User: The target is an SRPBCC family protein from leotiomyceta.

Target sequence: MVLEVISSVTEIVNVPIGEVWAVISSFGCERLWFPDMKSVDLKGYGIGSVRTYVFHEPGRIAWERLDYVDVENHVVRFAVFRNDLLTESVGTMKLKALDEGRTAFTWTAEVDLPEGLTKAQLQKELDPMFRGLIHAVAEAVKT

Starting minibinder: SHAIVKAYYKLNGKPKEERLKAQIAVADQLIAKAKDEDARDLLKVQRAQLRVRELLASGKDYDKEYDEMMKLHEEYVEKQAAQ

Co-folded model of the target and the binder:
Amino acid sequence: MVLEVISSVTEIVNVPIGEVWAVISSFGCERLWFPDMKSVDLKGYGIGSVRTYVFHEPGRIAWERLDYVDVENHVVRFAVFRNDLLTESVGTMKLKALDEGRTAFTWTAEVDLPEGLTKAQLQKELDPMFRGLIHAVAEAVKT
Amino acid sequence: SHAIVKAYYKLNGKPKEERLKAQIAVADQLIAKAKDEDARDLLKVQRAQLRVRELLASGKDYDKEYDEMMKLHEEYVEKQAAQ
Repeated sequence: MVLEVISSVTEIVNVPIGEVWAVISSFGCERLWFPDMKSVDLKGYGIGSVRTYVFHEPGRIAWERLDYVDVENHVVRFAVFRNDLLTESVGTMKLKALDEGRTAFTWTAEVDLPEGLTKAQLQKELDPMFRGLIHAVAEAVKT
Repeated sequence: SHAIVKAYYKLNGKPKEERLKAQIAVADQLIAKAKDEDARDLLKVQRAQLRVRELLASGKDYDKEYDEMMKLHEEYVEKQAAQ
């Protein structure tokens, strides 16, 4: 398995870094911000724990294994299993404070690209998805 | 797994249910050939998910298939978490 960076999206959100971090580091609480999510089940603790996502769309299920957390540098890395689009990928969320009220939020996907599928084809799907997810996190902070 | 994803993109522009049926056919072939139990179990979960989505796309009842999909998924995840 050879992972390649297929998408790496950065959005600036008008939310302090600590508040963004509180949302993305609350493993098992993704129903509060992740669109169309019906339920989240967390198995295990800390590194190696698995989150199972069930969506309102019938047949859409995913799970993620937490692989890395760096509280000091605001990094979360997880293995993602996507059965309808990709078999395996690795997601990384990284935050950087621009100032007291603004955060640069980067969401990166590394994918084992299937033969016959180009990076550009997949990137066109992933980029807007990650922008939407970043904004969903930012909106959850405000509520 | 790559073969299942590839089958979807080979039929770009075709109706969703046709693309899902092609993916199910590939999944069935892979399940039949699988030697590794863990790989076969994952493929069965993937097939079950594809089947529910196909029924939804076709406007058909999927209640029984959804229950089976959830059972297979939960069993697979529990097995993975147990080491």

All structures and effects here come from computed assessments of the interface, not from laboratory measurements.

What happens on mutating the binder's alanine 48 to lysine, valine 52 to isoleucine and histidine 73 to leucine?

Expert: Ala48 has no steady partner, Val52 rests on target Pro58 and Gly59, and His73 lies against target Thr52, Ile61 and Trp63. The variant is predicted to bind worse, so the start remains the running best. It cannot be placed reliably on the target, and no single mutation can be blamed.

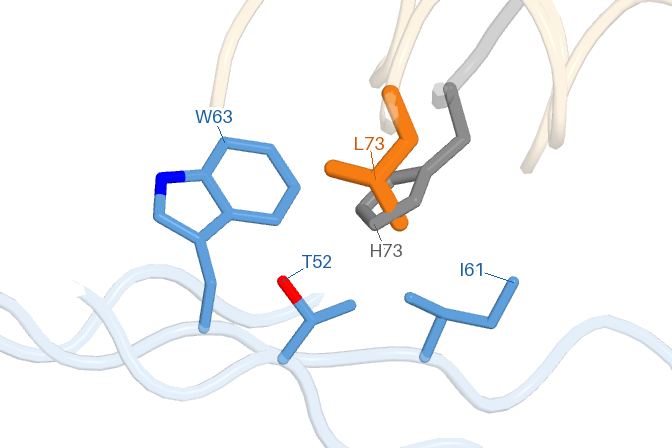
Histidine 73 to leucine beside target Thr52, Ile61 and Trp63, with the old side chain gray, the new one orange and target residues blue. These views use one predicted model apiece and draw its polar contacts as dashes; the text follows the consensus of the predictions, so the two can differ.

User: What about leucine 42 to isoleucine?

Expert: Leu42, in the binder's third helix, leans on target Trp63. Predicted binding is essentially unchanged, and leucine stays. Ile42 makes no lasting contact, suggesting that this packing contributes little.

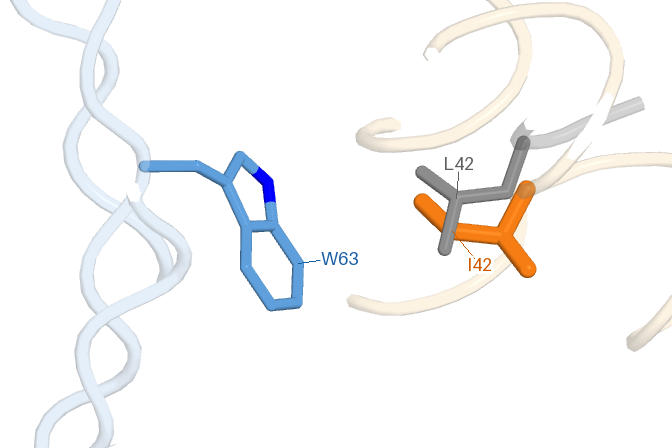
Leucine 42 to isoleucine, with target Trp63.

User: And arginine 53 to asparagine?

Expert: Arg53, in the same helix, forms salt bridges with target Glu57 and Asp84 and touches Gly59. Predicted affinity decreases, so arginine stays. The variant's placement is uncertain, but a short, neutral amide probably cannot replace a long cation reaching between acidic loops.

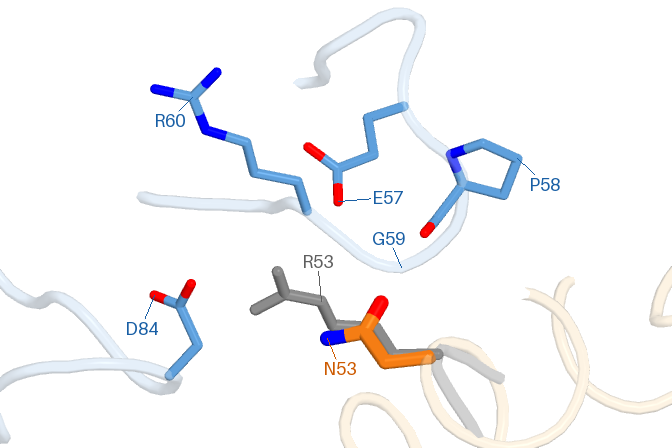
Arginine 53 to asparagine, laid onto the earlier pose, with target Glu57, Arg60 and Asp84.

User: How do asparagine 12 to glutamine and valine 77 to glutamate fare?

Expert: Asn12, in a binder loop, has no steady partner, while Val77, in helix 4, grazes target Val50, Thr52 and Trp63. This variant is predicted to bind better and becomes the running best. Gln12 hydrogen bonds to target Glu125 and the backbone of Gln121. Glu77 forms salt bridges with target Lys43 and Arg82 and a hydrogen bond with Trp63. Longer reach and complementary charge may both help, though their shares cannot be separated.

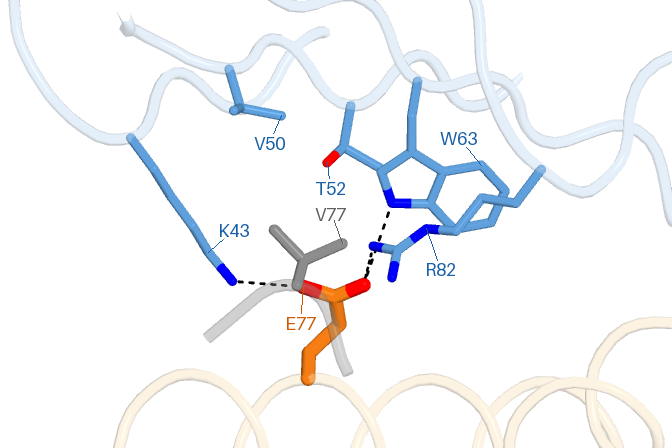
Valine 77 to glutamate, with target Lys43, Trp63 and Arg82.

User: What follows from histidine 2 to phenylalanine with glutamine 46 to tyrosine?

Expert: His2, in helix 1, sits against target Thr87 and Pro114 and hydrogen bonds to Asp112; Gln46 only brushes target Asn83. Predicted binding is reduced, and neither mutation is kept. No dependable pose emerges. Phenylalanine cannot make histidine's hydrogen bond, but the bulky tyrosine could also be responsible.

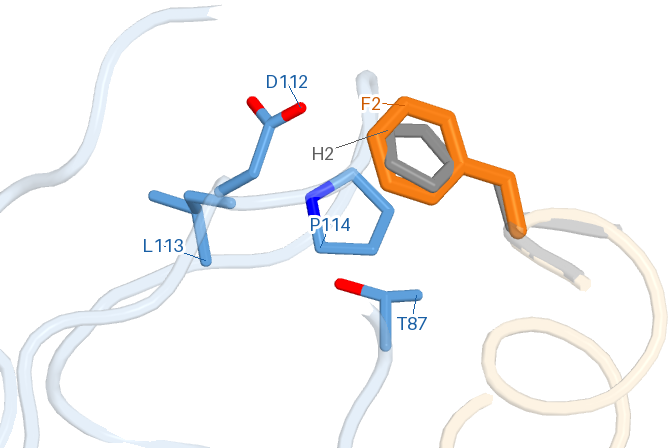
Histidine 2 to phenylalanine, with target Thr87, Asp112 and Pro114.

User: And lysine 6 to leucine with arginine 19 to glutamate?

Expert: Lys6 lies along target Pro114 and Leu117 and bonds to the backbone of Glu115. Arg19, in helix 2, pairs with target Glu125. Predicted affinity decreases sharply, so both originals stay. The bound arrangement is unclear, though leucine lacks a side-chain hydrogen bond donor and glutamate would plausibly repel Glu125.

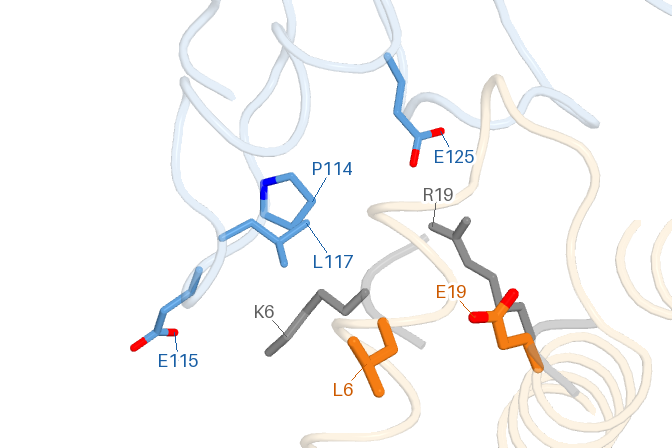
Lysine 6 to leucine and arginine 19 to glutamate, laid onto the earlier pose, with target Pro114, Glu115, Leu117 and Glu125.

User: What does leucine 42 to phenylalanine do?

Expert: In the running best, Leu42 touches target Arg82. The variant is about level by the score and is not adopted. Phe42 meets the same arginine, so the larger ring apparently adds nothing useful.

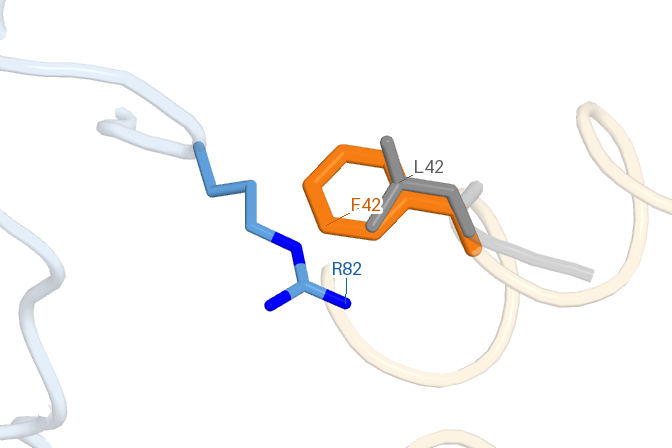
Leucine 42 to phenylalanine, with target Arg82.

User: How about leucine 42 to alanine, leucine 56 to valine and tyrosine 76 to isoleucine?

Expert: Leu42 rests on target Arg82, which Tyr76 just grazes, and Leu56 skims target Glu57 and Pro58. Predicted binding is improved, and all three mutations enter the running best. Val56 settles against Pro58, while Ala42 and Ile76 have no steady partners. Closer packing on the proline might explain the gain, but the mutations are not separated here.

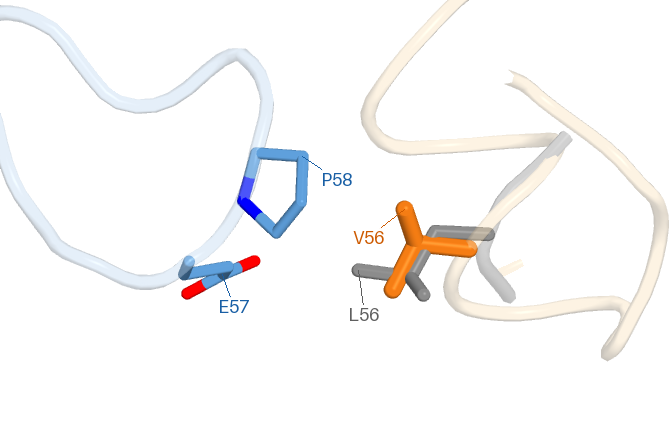
Leucine 56 to valine, with target Glu57 and Pro58.

User: What about tyrosine 9 to phenylalanine?

Expert: Tyr9, in helix 1, nestles among target Leu117, Gln121, Leu122 and Glu125 and hydrogen bonds to the backbone of Leu85. The variant is predicted to bind far worse, so tyrosine stays. Phe9 keeps those neighbors but loses the bond, and binder Gln23 loses its bond to the backbone of target Asp84. Since only a hydroxyl is removed, that group probably anchors the ring and helps position the binder.

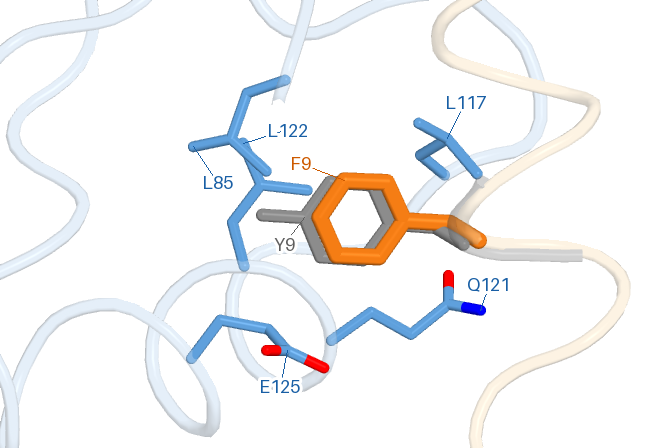
Tyrosine 9 to phenylalanine, with target Leu85, Leu117, Gln121, Leu122 and Glu125.

User: And returning alanine 42 to leucine?

Expert: Ala42 has no regular contact with the target. Predicted affinity stays about the same, and alanine is retained. Leu42 finds no partner either, which fits a position that appears indifferent among the nonpolar side chains tried.

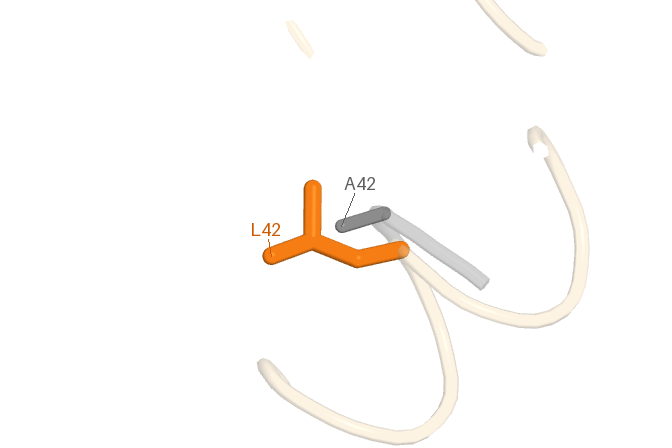
Alanine 42 to leucine, with no target residue near enough to draw.

User: What happens with valine 52 to alanine?

Expert: Val52, in helix 3, covers target Pro58 and Gly59. The variant is inferior by the score and is dropped. Ala52 scarcely reaches them, and a new bond from binder Gln49 to the Gly59 backbone does not compensate. Valine's branches likely fill the space over this loop, where glycine offers no side chain.

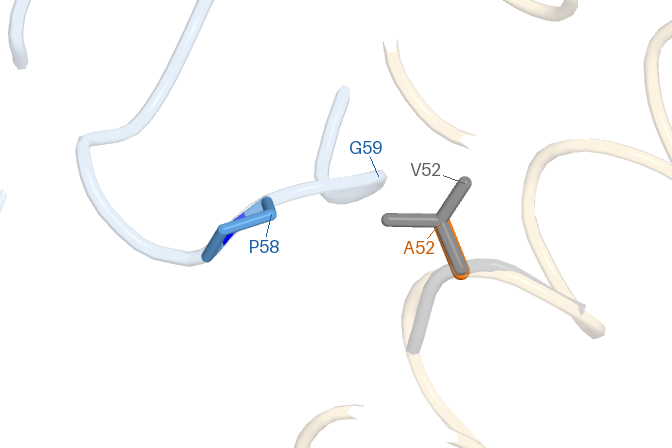
Valine 52 to alanine, with target Pro58 and Gly59.

User: How do glutamine 12 to lysine and leucine 20 to arginine compare?

Expert: Gln12 hydrogen bonds to target Gln121 and Glu125, whereas Leu20 has no steady partner. Predicted binding is greatly reduced, leaving the running best as it is. Lys12 merely brushes target Gly116, and Arg20 target Asp84. Binder Lys6 also loses its hold on target Glu115 and Leu117. The added positive charges seem to shift the binder without gaining salt bridges, although either mutation could be the cause.

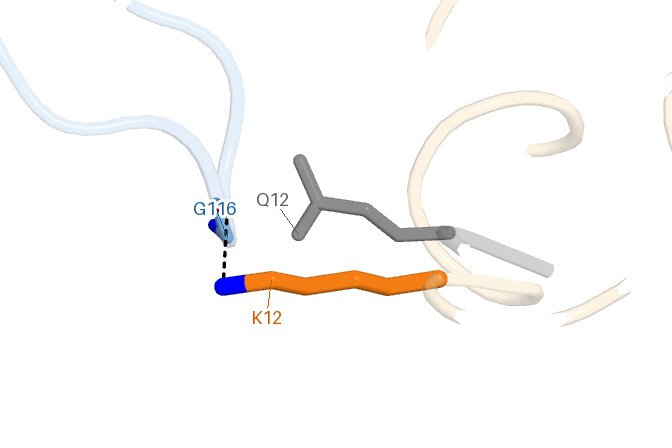
Glutamine 12 to lysine, with the old binder laid onto the new pose, near target Gly116.

User: What of histidine 2 to tryptophan, lysine 6 to arginine and arginine 53 to glutamate?

Expert: His2 bonds to target Asp112, Lys6 to the backbone of target Glu115, and Arg53 pairs with target Glu57 and Asp84. Predicted affinity decreases steeply, and none is carried forward. There is no trustworthy pose to inspect. Placing glutamate between acidic residues is a likely penalty, and the larger side chains in helix 1 may also fit poorly.

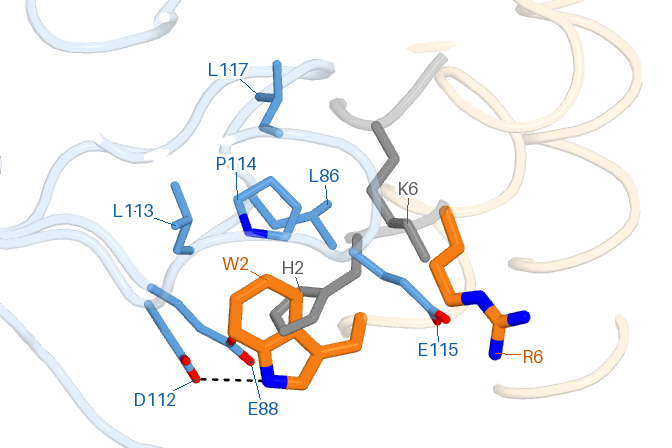
Histidine 2 to tryptophan and lysine 6 to arginine, with target Asp112, Pro114, Glu115 and Leu117.

User: And returning isoleucine 76 to tyrosine?

Expert: Ile76, in helix 4, makes no lasting target contact. This variant is superior by the score and becomes the running best. Tyr76 lies against target Arg82, and the backbone of binder Tyr9 gains a hydrogen bond to target Gln121. The longer aromatic side chain probably reaches an arginine that isoleucine cannot, suggesting that the earlier triple mutation gained despite Ile76.

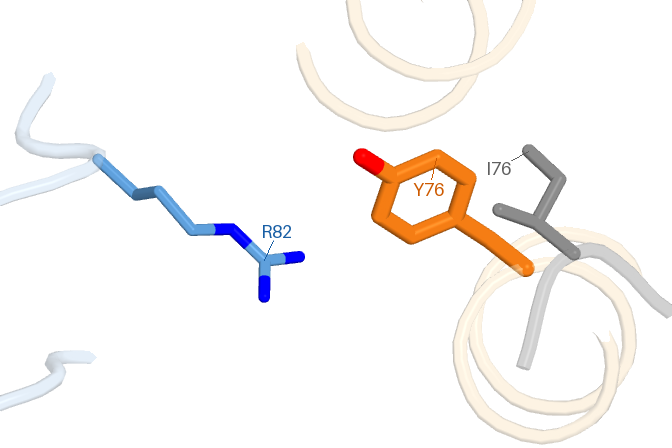
Isoleucine 76 to tyrosine, with target Arg82.

User: What do tyrosine 9 to methionine and glutamine 12 to histidine do?

Expert: Tyr9 bonds to the backbone of target Leu85 and packs against the target helix bearing Gln121 and Glu125, both partners of Gln12. The pair is predicted to bind much worse and is set aside. Met9 keeps much of the packing but no hydrogen bonds. His12 still bonds to Glu125 and touches target Lys124, but loses Gln121. The missing Leu85 bond echoes the phenylalanine variant, though histidine may add to the cost.

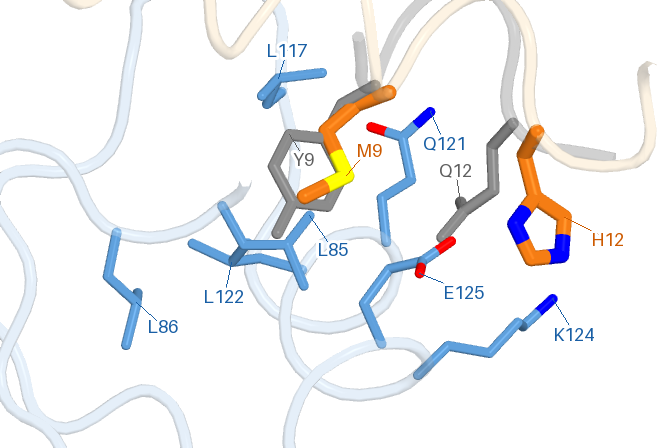
Tyrosine 9 to methionine and glutamine 12 to histidine, with target Leu85, Gln121, Lys124 and Glu125.

User: How about lysine 6 to arginine with tyrosine 8 to valine?

Expert: Lys6 runs past target Pro114 and Leu117 to bond with the Glu115 backbone, and Tyr8 rests on target Leu85. By the score the variant is far inferior, so both originals remain. Arg6 touches Glu115 without that bond, and Val8 hardly reaches Leu85. Keeping the charge does not preserve lysine's contacts, and the lost bond and thinner packing may both matter.

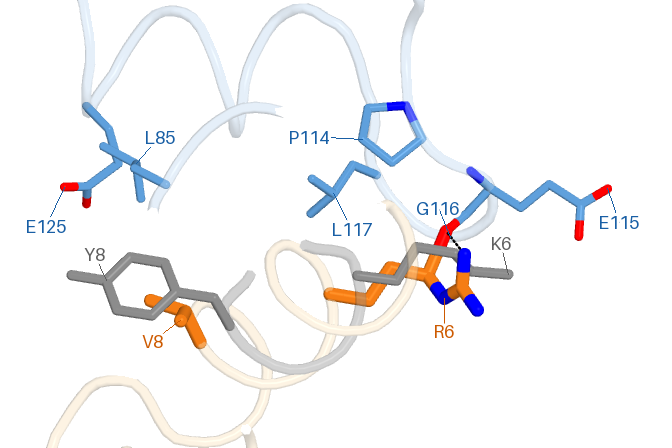
Lysine 6 to arginine and tyrosine 8 to valine, with target Leu85, Pro114, Glu115 and Leu117.

User: What about valine 56 to tyrosine?

Expert: Val56, in helix 3, contacts target Pro58. Predicted affinity increases, making this the running best. Tyr56 spans both target Glu57 and Pro58, and binder Arg53 regains a salt bridge with target Asp84. The broad ring likely covers this loop more fully, as aromatic faces often pack well on proline.

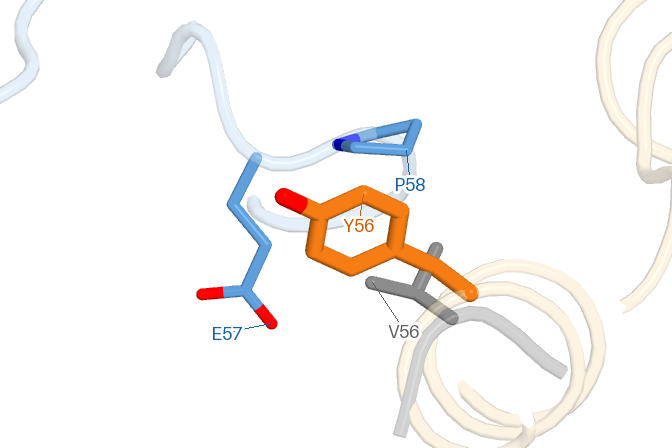
Valine 56 to tyrosine, with target Glu57 and Pro58.

User: And tyrosine 8 to methionine with tyrosine 9 to leucine?

Expert: Both tyrosines touch target Leu85, and Tyr9 also bonds to its backbone and contacts target Leu117, Gln121, Leu122 and Glu125. Predicted binding is strongly reduced, and the tyrosines stay. Met8 still meets Leu85, but Leu9 retains only Leu117, and binder Arg19 loses its salt bridge to Glu125. Position 9 is the likelier cause, given its other variants.

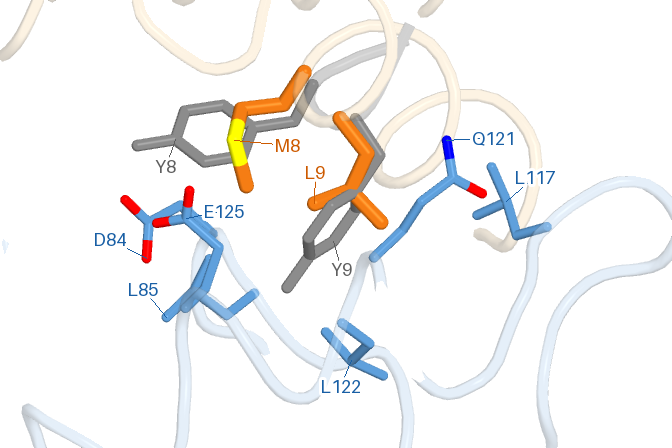
Tyrosine 9 to leucine and tyrosine 8 to methionine, with target Leu85, Leu117, Gln121, Leu122 and Glu125.

User: Which design is best overall?

Expert: It is the one carrying asparagine 12 to glutamine, leucine 42 to alanine, leucine 56 to tyrosine and valine 77 to glutamate. It is predicted to bind far better than the start, with a confidently modelled interface.

Final sequence: SHAIVKAYYKLQGKPKEERLKAQIAVADQLIAKAKDEDARDALKVQRAQLRVRELYASGKDYDKEYDEMMKLHEEYEEKQAAQ

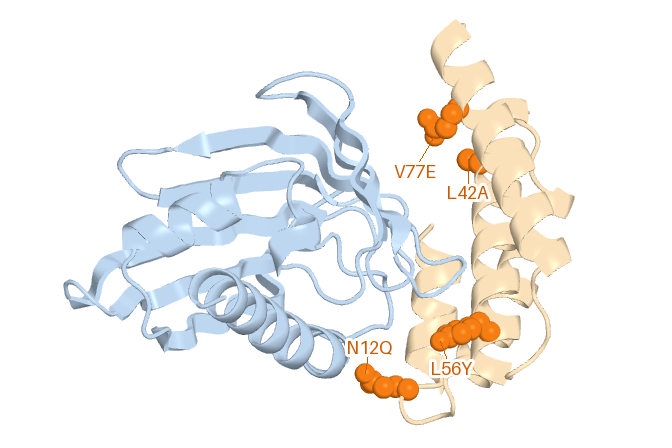
The whole final complex, with the target pale blue, the binder pale orange and side chains that differ from the start as orange spheres.

User: What does this target want from a binder?

Expert: The predictions favor tyrosine at binder position 9, with its hydroxyl on the backbone of target Leu85, and arginine at 53, between target Glu57 and Asp84. Over the target loop around Pro58, they favor valine at 52 and tyrosine at 56. Tyrosine is also preferred to isoleucine at 76, although its contact with target Arg82 is not a steady feature of the final model. Single mutations support each of these choices.

Combined mutations give less direct support for the binder's hydrogen bonding His2, Lys6 and Gln12, for Tyr8 on target Leu85, and for complementary charges, with Arg19 facing target Glu125 and Glu77 facing target Arg82. Binder position 42 tolerates small or large nonpolar residues. The predictions argue against removing the hydroxyl at 9, shrinking 52, neutralizing or reversing paired charges, and assuming that a similar side chain will preserve a hydrogen bond to the target's backbone.